Side-chain variants of a minibinder against a Bacillus cereus group 3D domain-containing protein

A surface rich in loops, charged side chains and exposed backbone poses a chemical problem: a binder must compensate polar groups for the water it displaces while finding enough nonpolar surface to bury. Here that surface belongs to a 3D domain-containing protein from the Bacillus cereus group, and the binder is a helical protein of 81 residues. All structures and binding effects described here are computed rather than measured.

Target sequence: MAKAKEEERAREIAKAKEEERAKEVSKNNIQSAKRELTVVATAYTADPSENGTYGGRVLTAMGHDLTANPNMRIIAVDPKVIPLGSKVWVEGYGEAIAGDTGSAIKGNRIDVLMGSKSKAMNWGRKTVKVKIL

Starting binder sequence: GPLELENLDPDTLRSIYVLARLLRQARAAGPEQRRLFEADIRDLVRRFLARGHSVREVAAAMQAKFPELRGVEAYLRRILQ

Backbone model:
């Protein structure tokens, strides 16, 4: 009884420390960003009406399965401006991976993945800050 | 036709999908946001024109993939003026 309660509390403390450490790492990464830029951002979804499919799946340029992960923090970029695979922070969106591309997304322009068409529409089209971490 | 979906490279096909999304977003938006979305559509269509395609070809490719879209060619011609 006493040992089991002690182990449960230790697990809760370890979980809380891991969550705090993750928040601190994220804050430090944003503050030490390699490069900052201003871009125009629109939003897209994993809906088949907005994407081509491969075997019934919507995939990013890097191969992420958006059909299975429609809320994934992914953005489409111009790879000449933001290298594919980059970790980024996007104002109003959060931390994300530059995992997608498209000929419509060139220059200081991005497309953020949203989980629904209504969220994508609410995002609209706006100018935001991006930090390459 | 010249922009047949079966013959498009993946990047060009992606651009057709993005055009369709932007068109739907513009049609659903209020006047201020619609103007901004239409600027994106205009820019992307002009890239197709610079490659030797016509507005009709672009509209046909969009409608071949998304048959539910209505009046695409007329819409594109209007915003390009």
């Amino acid at each position: 009884m006493a040992k089991a309660k002690e182990e449960e509390r230790a697990r809760e403390i370890a979980k809380a420390k891991e969550e705090e450490r993750a928040k601190e790492v994220s804050k430090n990464n944003i503050q030490s960003a390699k490069r900052e830029l201003t871009v125009v951002a629109t939003a897209y979804t994993a809906d088949p009406s907005e994407n081509g499919t491969y075997g019934g799946r919507v995939l990013t340029a890097m191969g992420h399965d958006l059909t299975a992960n429609p809320n994934m923090r992914i953005i489409a970029v111009d790879p000449k401006v933001i290298p594919l695979g980059s970790k980024v922070w996007v104002e109003g969106y959060g931390e994300a991976i530059a995992g997608d591309t498209g000929s419509a997304i060139k220059g200081n322009r991005i497309d953020v993945l949203m989980g629904s068409k209504s969220k994508a529409m609410n995002w609209g089209r706006k100018t935001v800050k991006v930090k390459i971490l | 036709g010249p922009l047949e979906l079966e013959n498009l490279d993946p990047d060009t096909l992606r651009s057709i999908y993005v055009l369709a999304r932007l068109l739907r977003q513009a049609r659903a938006a209020g006047p201020e946001q619609r103007r901004l979305f239409e600027a994106d559509i205009r820019d992307l269509v002009r890239r197709f024109l610079a490659r030797g395609h016509s507005v009709r070809e672009v509209a046909a490719a969009m409608q071949a993939k998304f048959p539910e879209l209505r009046g695409v060619e007329a819409y594109l011609r209007r915003i390009l003026q």

The binder engages the target mainly through its first two helices. Each mutant is compared with its parent, the best design up to that point. All mutations are in the binder, and target residues are identified as such.

Methionine in place of Phe37, with alanine in place of Asp40, gives a large predicted loss. In the parent's second helix, Phe37 rests against target Met121, Gly124 and Arg125, while Asp40 forms salt bridges with target Arg109 and Arg125. The mutant cannot be placed reliably, plausibly because both ring and charge are gone.

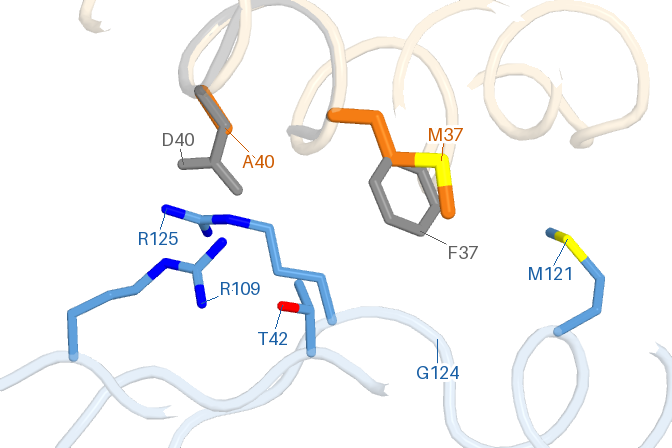
Methionine in place of Phe37 and alanine in place of Asp40, overlaid on the parent's pose, with old side chains gray, new ones orange and target residues, including Arg109 and Arg125, blue. Each close-up shows one of several predicted models, with close polar atoms joined by dashes; a bond that most other predictions lack is treated as absent in the text.

With leucine in place of Ala28 and tryptophan in place of Phe66, the modelled interaction gets much stronger. Ala28, in the first helix, only grazes target Met121, whereas leucine packs against it. Loop residue 66 loosens its contact with target Ser49, which gains packing from binder Tyr17 but loses a hydrogen bond from binder Arg24. Better burial of the methionine is a likely contributor, though neither mutation is isolated. Both are carried forward.

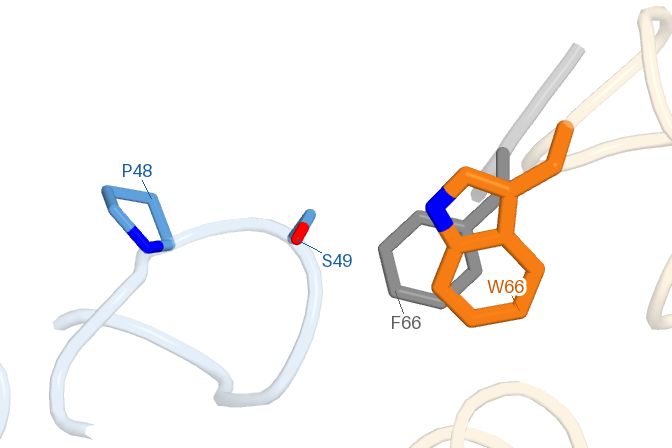
Tryptophan in place of Phe66, beside target Pro48 and Ser49.

A mutant with leucine in place of Ser15 and asparagine in place of Phe37 greatly underperforms the new parent in silico. It gives up the first-helix hydroxyl that bonds to target Ser103 and the ring now lying against target Thr42, Gly124 and Arg125. Either change could explain why no dependable binding mode emerges.

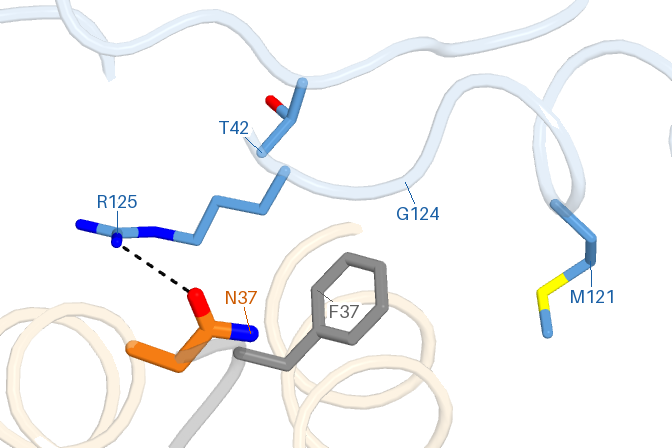
Asparagine in place of Phe37, near target Thr42, Gly124 and Arg125.

Phenylalanine in place of Gln25 and glutamate in place of Asp40 bring a large predicted loss. The parent's Gln25 bonds to the backbone of target Ala43, which a phenyl ring cannot do, and touches target Met121. Glutamate keeps the charge but may overreach the target arginines. The mutant's geometry is too uncertain to check either idea.

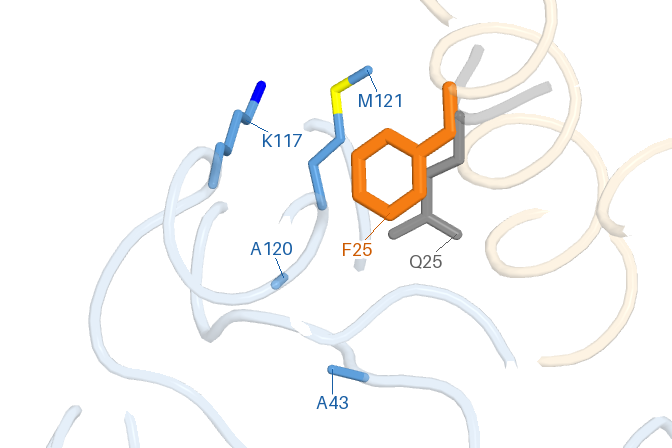
Phenylalanine in place of Gln25, near target Ala43 and Met121.

With asparagine in place of Tyr17 and threonine in place of Trp66, the modelled interaction gets far weaker. Tyrosine spans target Ser49 through Gly52, whereas asparagine reaches only Glu50 in that stretch, bonding to its backbone. Thr66 makes no lasting contact, and binder Gln33 lets go of target Gly124 and Arg125. The new hydrogen bond seems a poor exchange for broad packing.

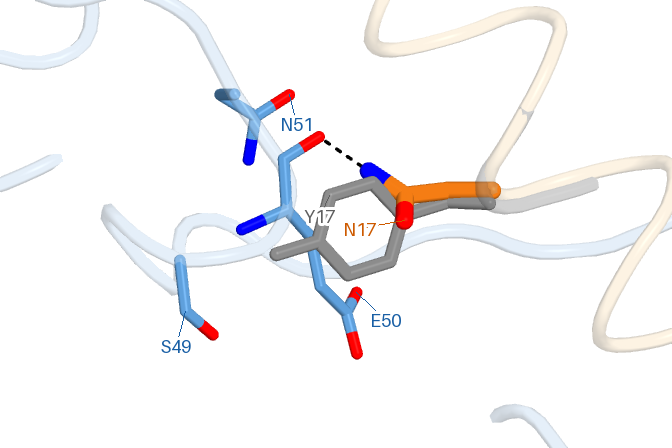
Asparagine in place of Tyr17, with the parent overlaid on the mutant's pose, near target Ser49, Glu50 and Asn51.

Aspartate in place of Gln33, paired with glutamine in place of Phe37, underperforms severely in silico. Both parent residues lie against target Gly124, and Gln33 bonds to the backbone of target Arg125. No trustworthy complex results, suggesting that polar groups, even an acid near the arginine, cannot replace that fit.

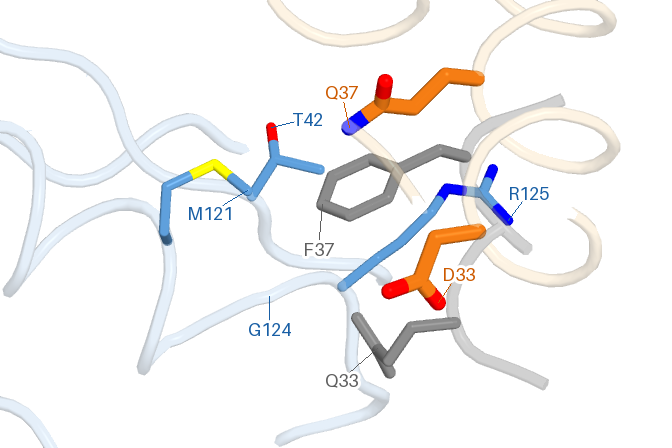
Glutamine in place of Phe37 and aspartate in place of Gln33, near target Gly124 and Arg125.

Tryptophan in place of Leu22 and arginine in place of Leu36 yield a predicted gain. Leu22, in the first helix, scarcely reaches target Thr42 and Arg109, while the larger indole lies against that arginine, possibly with cation–π attraction. Arg36 keeps leucine's contacts with target Arg125 and adds a hydrogen bond to its backbone. Either could help, and this mutant becomes the parent.

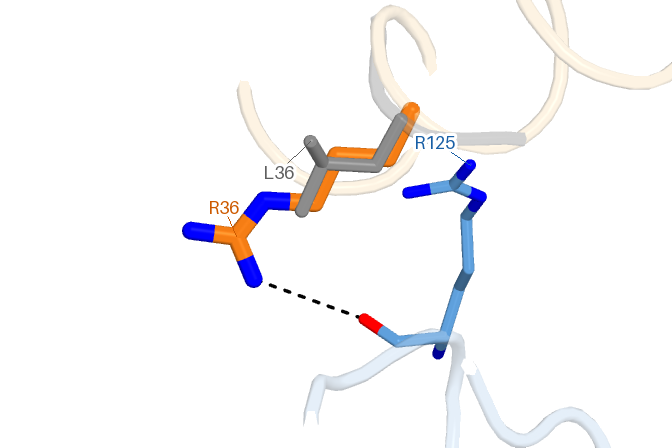
Arginine in place of Leu36, beside target Arg125.

Proline in place of Arg21, with asparagine in place of Phe37, makes the modelled interaction much weaker. In the parent, Arg21 pairs with target Asp111, bonds to the backbone of target Ala43 and lies along target Tyr44 and Glu50. Proline cannot reproduce this and probably distorts the first helix. With the Phe37 ring also missing, the binder finds no convincing placement.

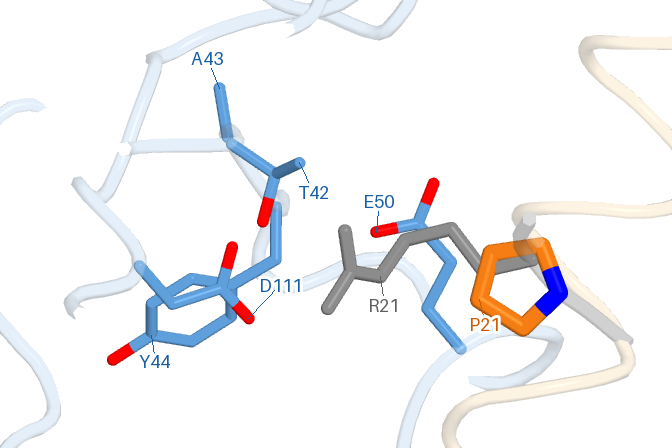
Proline in place of Arg21, overlaid on the parent's pose, near target Tyr44, Glu50 and Asp111.

The mutant carrying leucine in place of Arg36 and arginine in place of Trp66 outperforms its parent in silico. The mutated residues' contacts do not explain this: Leu36 keeps its packing but loses the hydrogen bonds with target Arg125, and Arg66 approaches the like charge of target Lys117. The benefit may come through binder Lys65, which now bonds to the backbone of target Pro48 and Asn51 and touches target Ser49. Both mutations are kept.

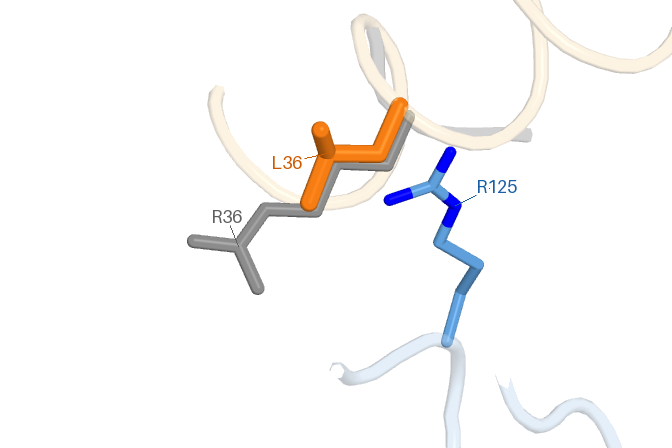
Leucine in place of Arg36, beside target Arg125.

Isoleucine in place of Ser15 and glutamate in place of Phe37 produce a large predicted loss. Isoleucine cannot take over serine's hydrogen bond to target Ser103, and glutamate offers target Gly124 and Arg125 a charge where the parent has a flat ring. The mutant's pose is unresolved, so these causes remain inferences.

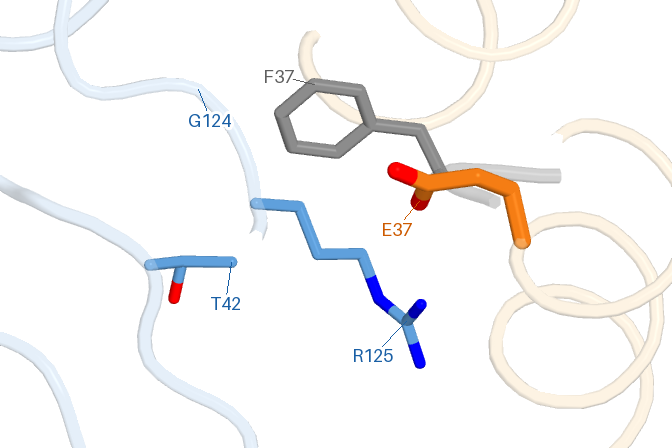
Glutamate in place of Phe37, near target Thr42, Gly124 and Arg125.

With histidine in place of Ser15 and tryptophan in place of Arg21, the modelled interaction weakens sharply. The salt bridge to target Asp111 is no longer possible, and bulky rings may crowd that site and target Ser103. No reliable arrangement of the chains is found.

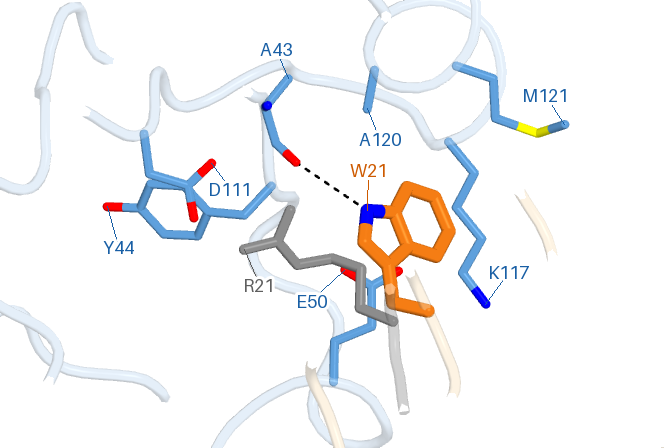
Tryptophan in place of Arg21, near target Tyr44, Glu50 and Asp111.

Lysine in place of Tyr17, with tyrosine in place of Phe37, underperforms in silico. Lysine bonds to target Asn51 but abandons the flanking Glu50 and Gly52, and binder Lys65 loses target Pro48 and Ser49. Tyr37 stays against target Arg125 and trades packing on target Gly124 for a bond to its backbone. Keeping a ring at position 37 may limit the damage.

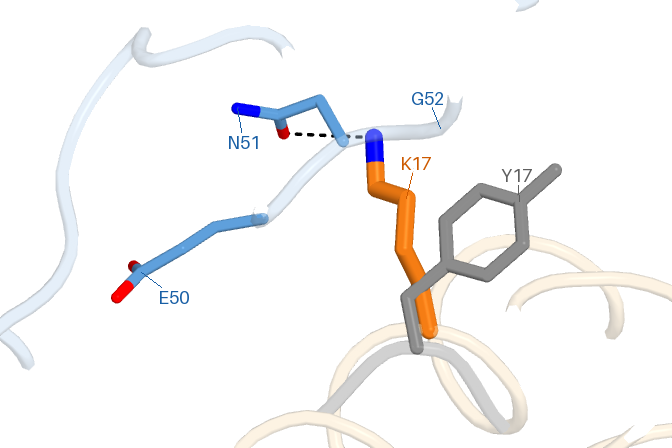
Lysine in place of Tyr17, near target Glu50, Asn51 and Gly52.

Glutamate in place of Leu28 and leucine in place of Phe37 lead to a large predicted loss. Glu28 still meets target Met121 but sets a charge against a nonpolar side chain, while Leu37 retains target Arg125 and loses Gly124. A new salt bridge from binder Arg24 to target Glu50 apparently cannot compensate.

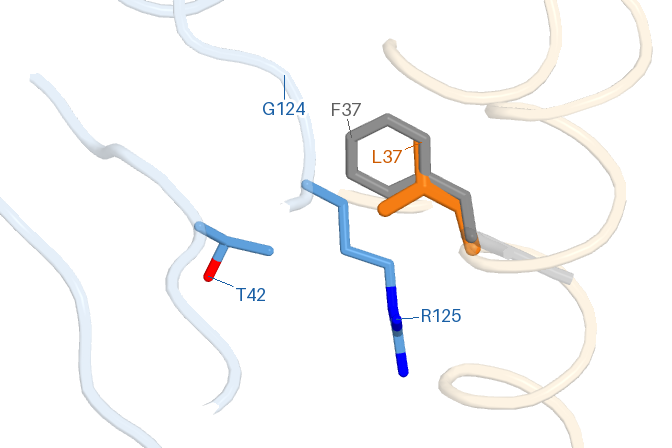
Leucine in place of Phe37, near target Thr42, Gly124 and Arg125.

Asparagine in place of Ser15, with threonine in place of Asp40, leaves the modelled interaction far weaker. Asn15 keeps a hydrogen bond to target Ser103 and adds contact with target Ala104. Thr40, however, offers only a hydrogen bond to target Arg125, so losing the salt bridges to both target arginines is the likelier cause.

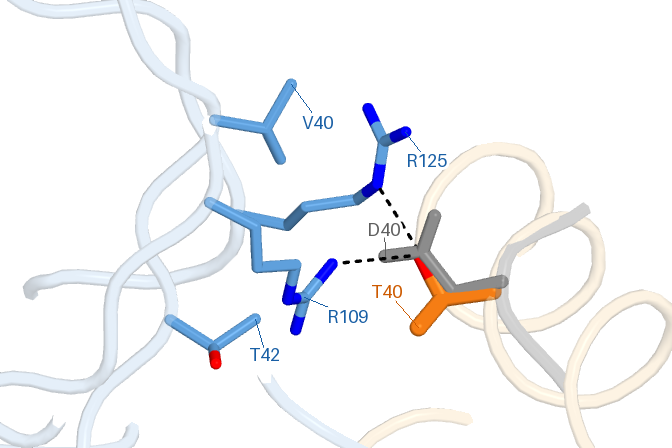
Threonine in place of Asp40, near target Arg109 and Arg125.

A mutant with glutamine in place of Asp11 and glutamate in place of Trp22 underperforms heavily in silico. In the parent, Asp11 sits against target Ser103 early in the first helix, and Trp22 covers target Arg109. Although glutamate could in principle pair with that arginine, no credible pose emerges, and the two effects cannot be separated.

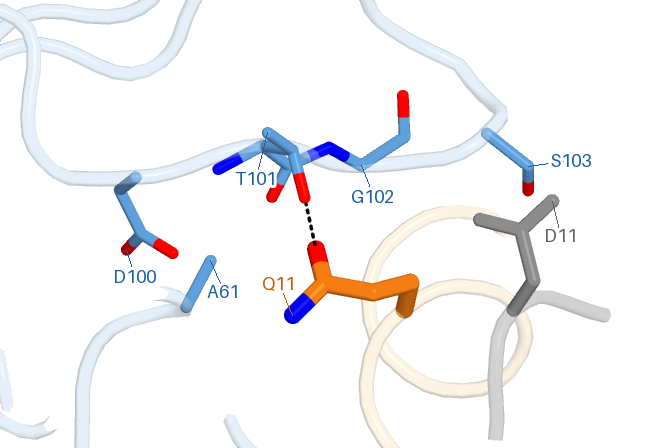
Glutamine in place of Asp11, near target Asp100 through Ser103.

Histidine in place of Arg24 and glutamine in place of Leu36 give a predicted loss. Position 24 only brushes the target in either form, and Gln36 adds a hydrogen bond to target Arg125, so local contacts explain little. The cost may be indirect, as binder Arg21 and Phe37 lose packing against target Glu50 and Gly124, respectively.

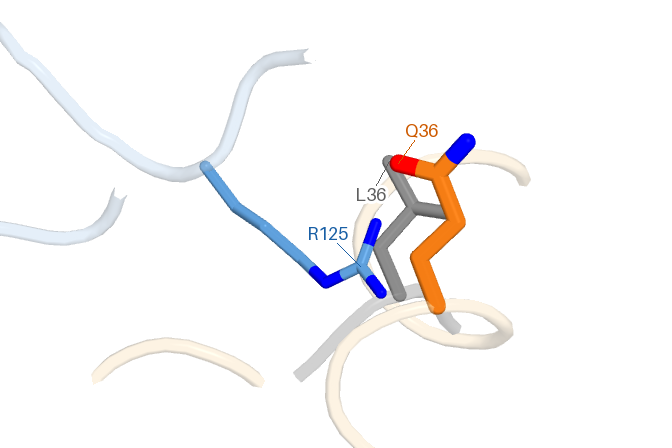
Glutamine in place of Leu36, beside target Arg125.

The best design overall has tryptophan in place of Leu22, leucine in place of Ala28 and arginine in place of Phe66. It shows a large predicted gain over the start, and its interface is modelled with confidence.

Final binder sequence: GPLELENLDPDTLRSIYVLARWLRQARLAGPEQRRLFEADIRDLVRRFLARGHSVREVAAAMQAKRPELRGVEAYLRRILQ

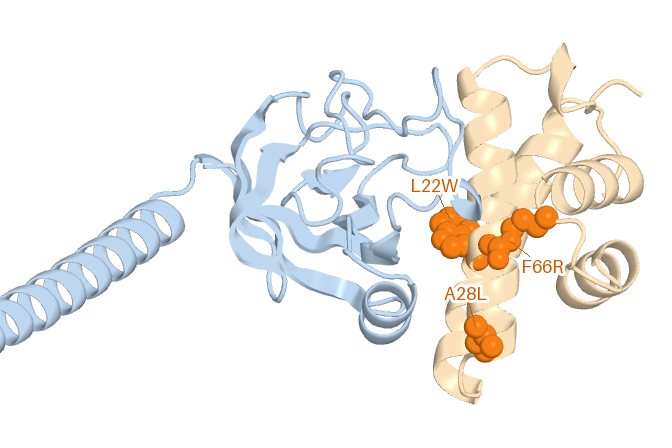
The final complex, with the target pale blue, the binder pale orange and side chains that differ from the start as orange spheres.

Because mutations come in pairs, preferences at single positions are inferred. The predictions favor a binder with complementary charges at two sites: arginine at position 21 for target Asp111, and aspartate at 40 for target Arg109 and Arg125. Around these they favor rings, with phenylalanine at 37 over target Gly124 and Arg125, tyrosine at 17 along target Glu50 to Gly52, and tryptophan at 22 against target Arg109. Leucine at 28 suits target Met121, Asp11 and the small, polar Ser15 suit target Ser103, and arginine at 66 is compatible with Lys65 reaching the target backbone. The predictions argue against nonaromatic residues at 17 or 37, a neutral or longer side chain at 40, bulk at 15, proline or tryptophan at 21, and trading broad packing for an extra hydrogen bond.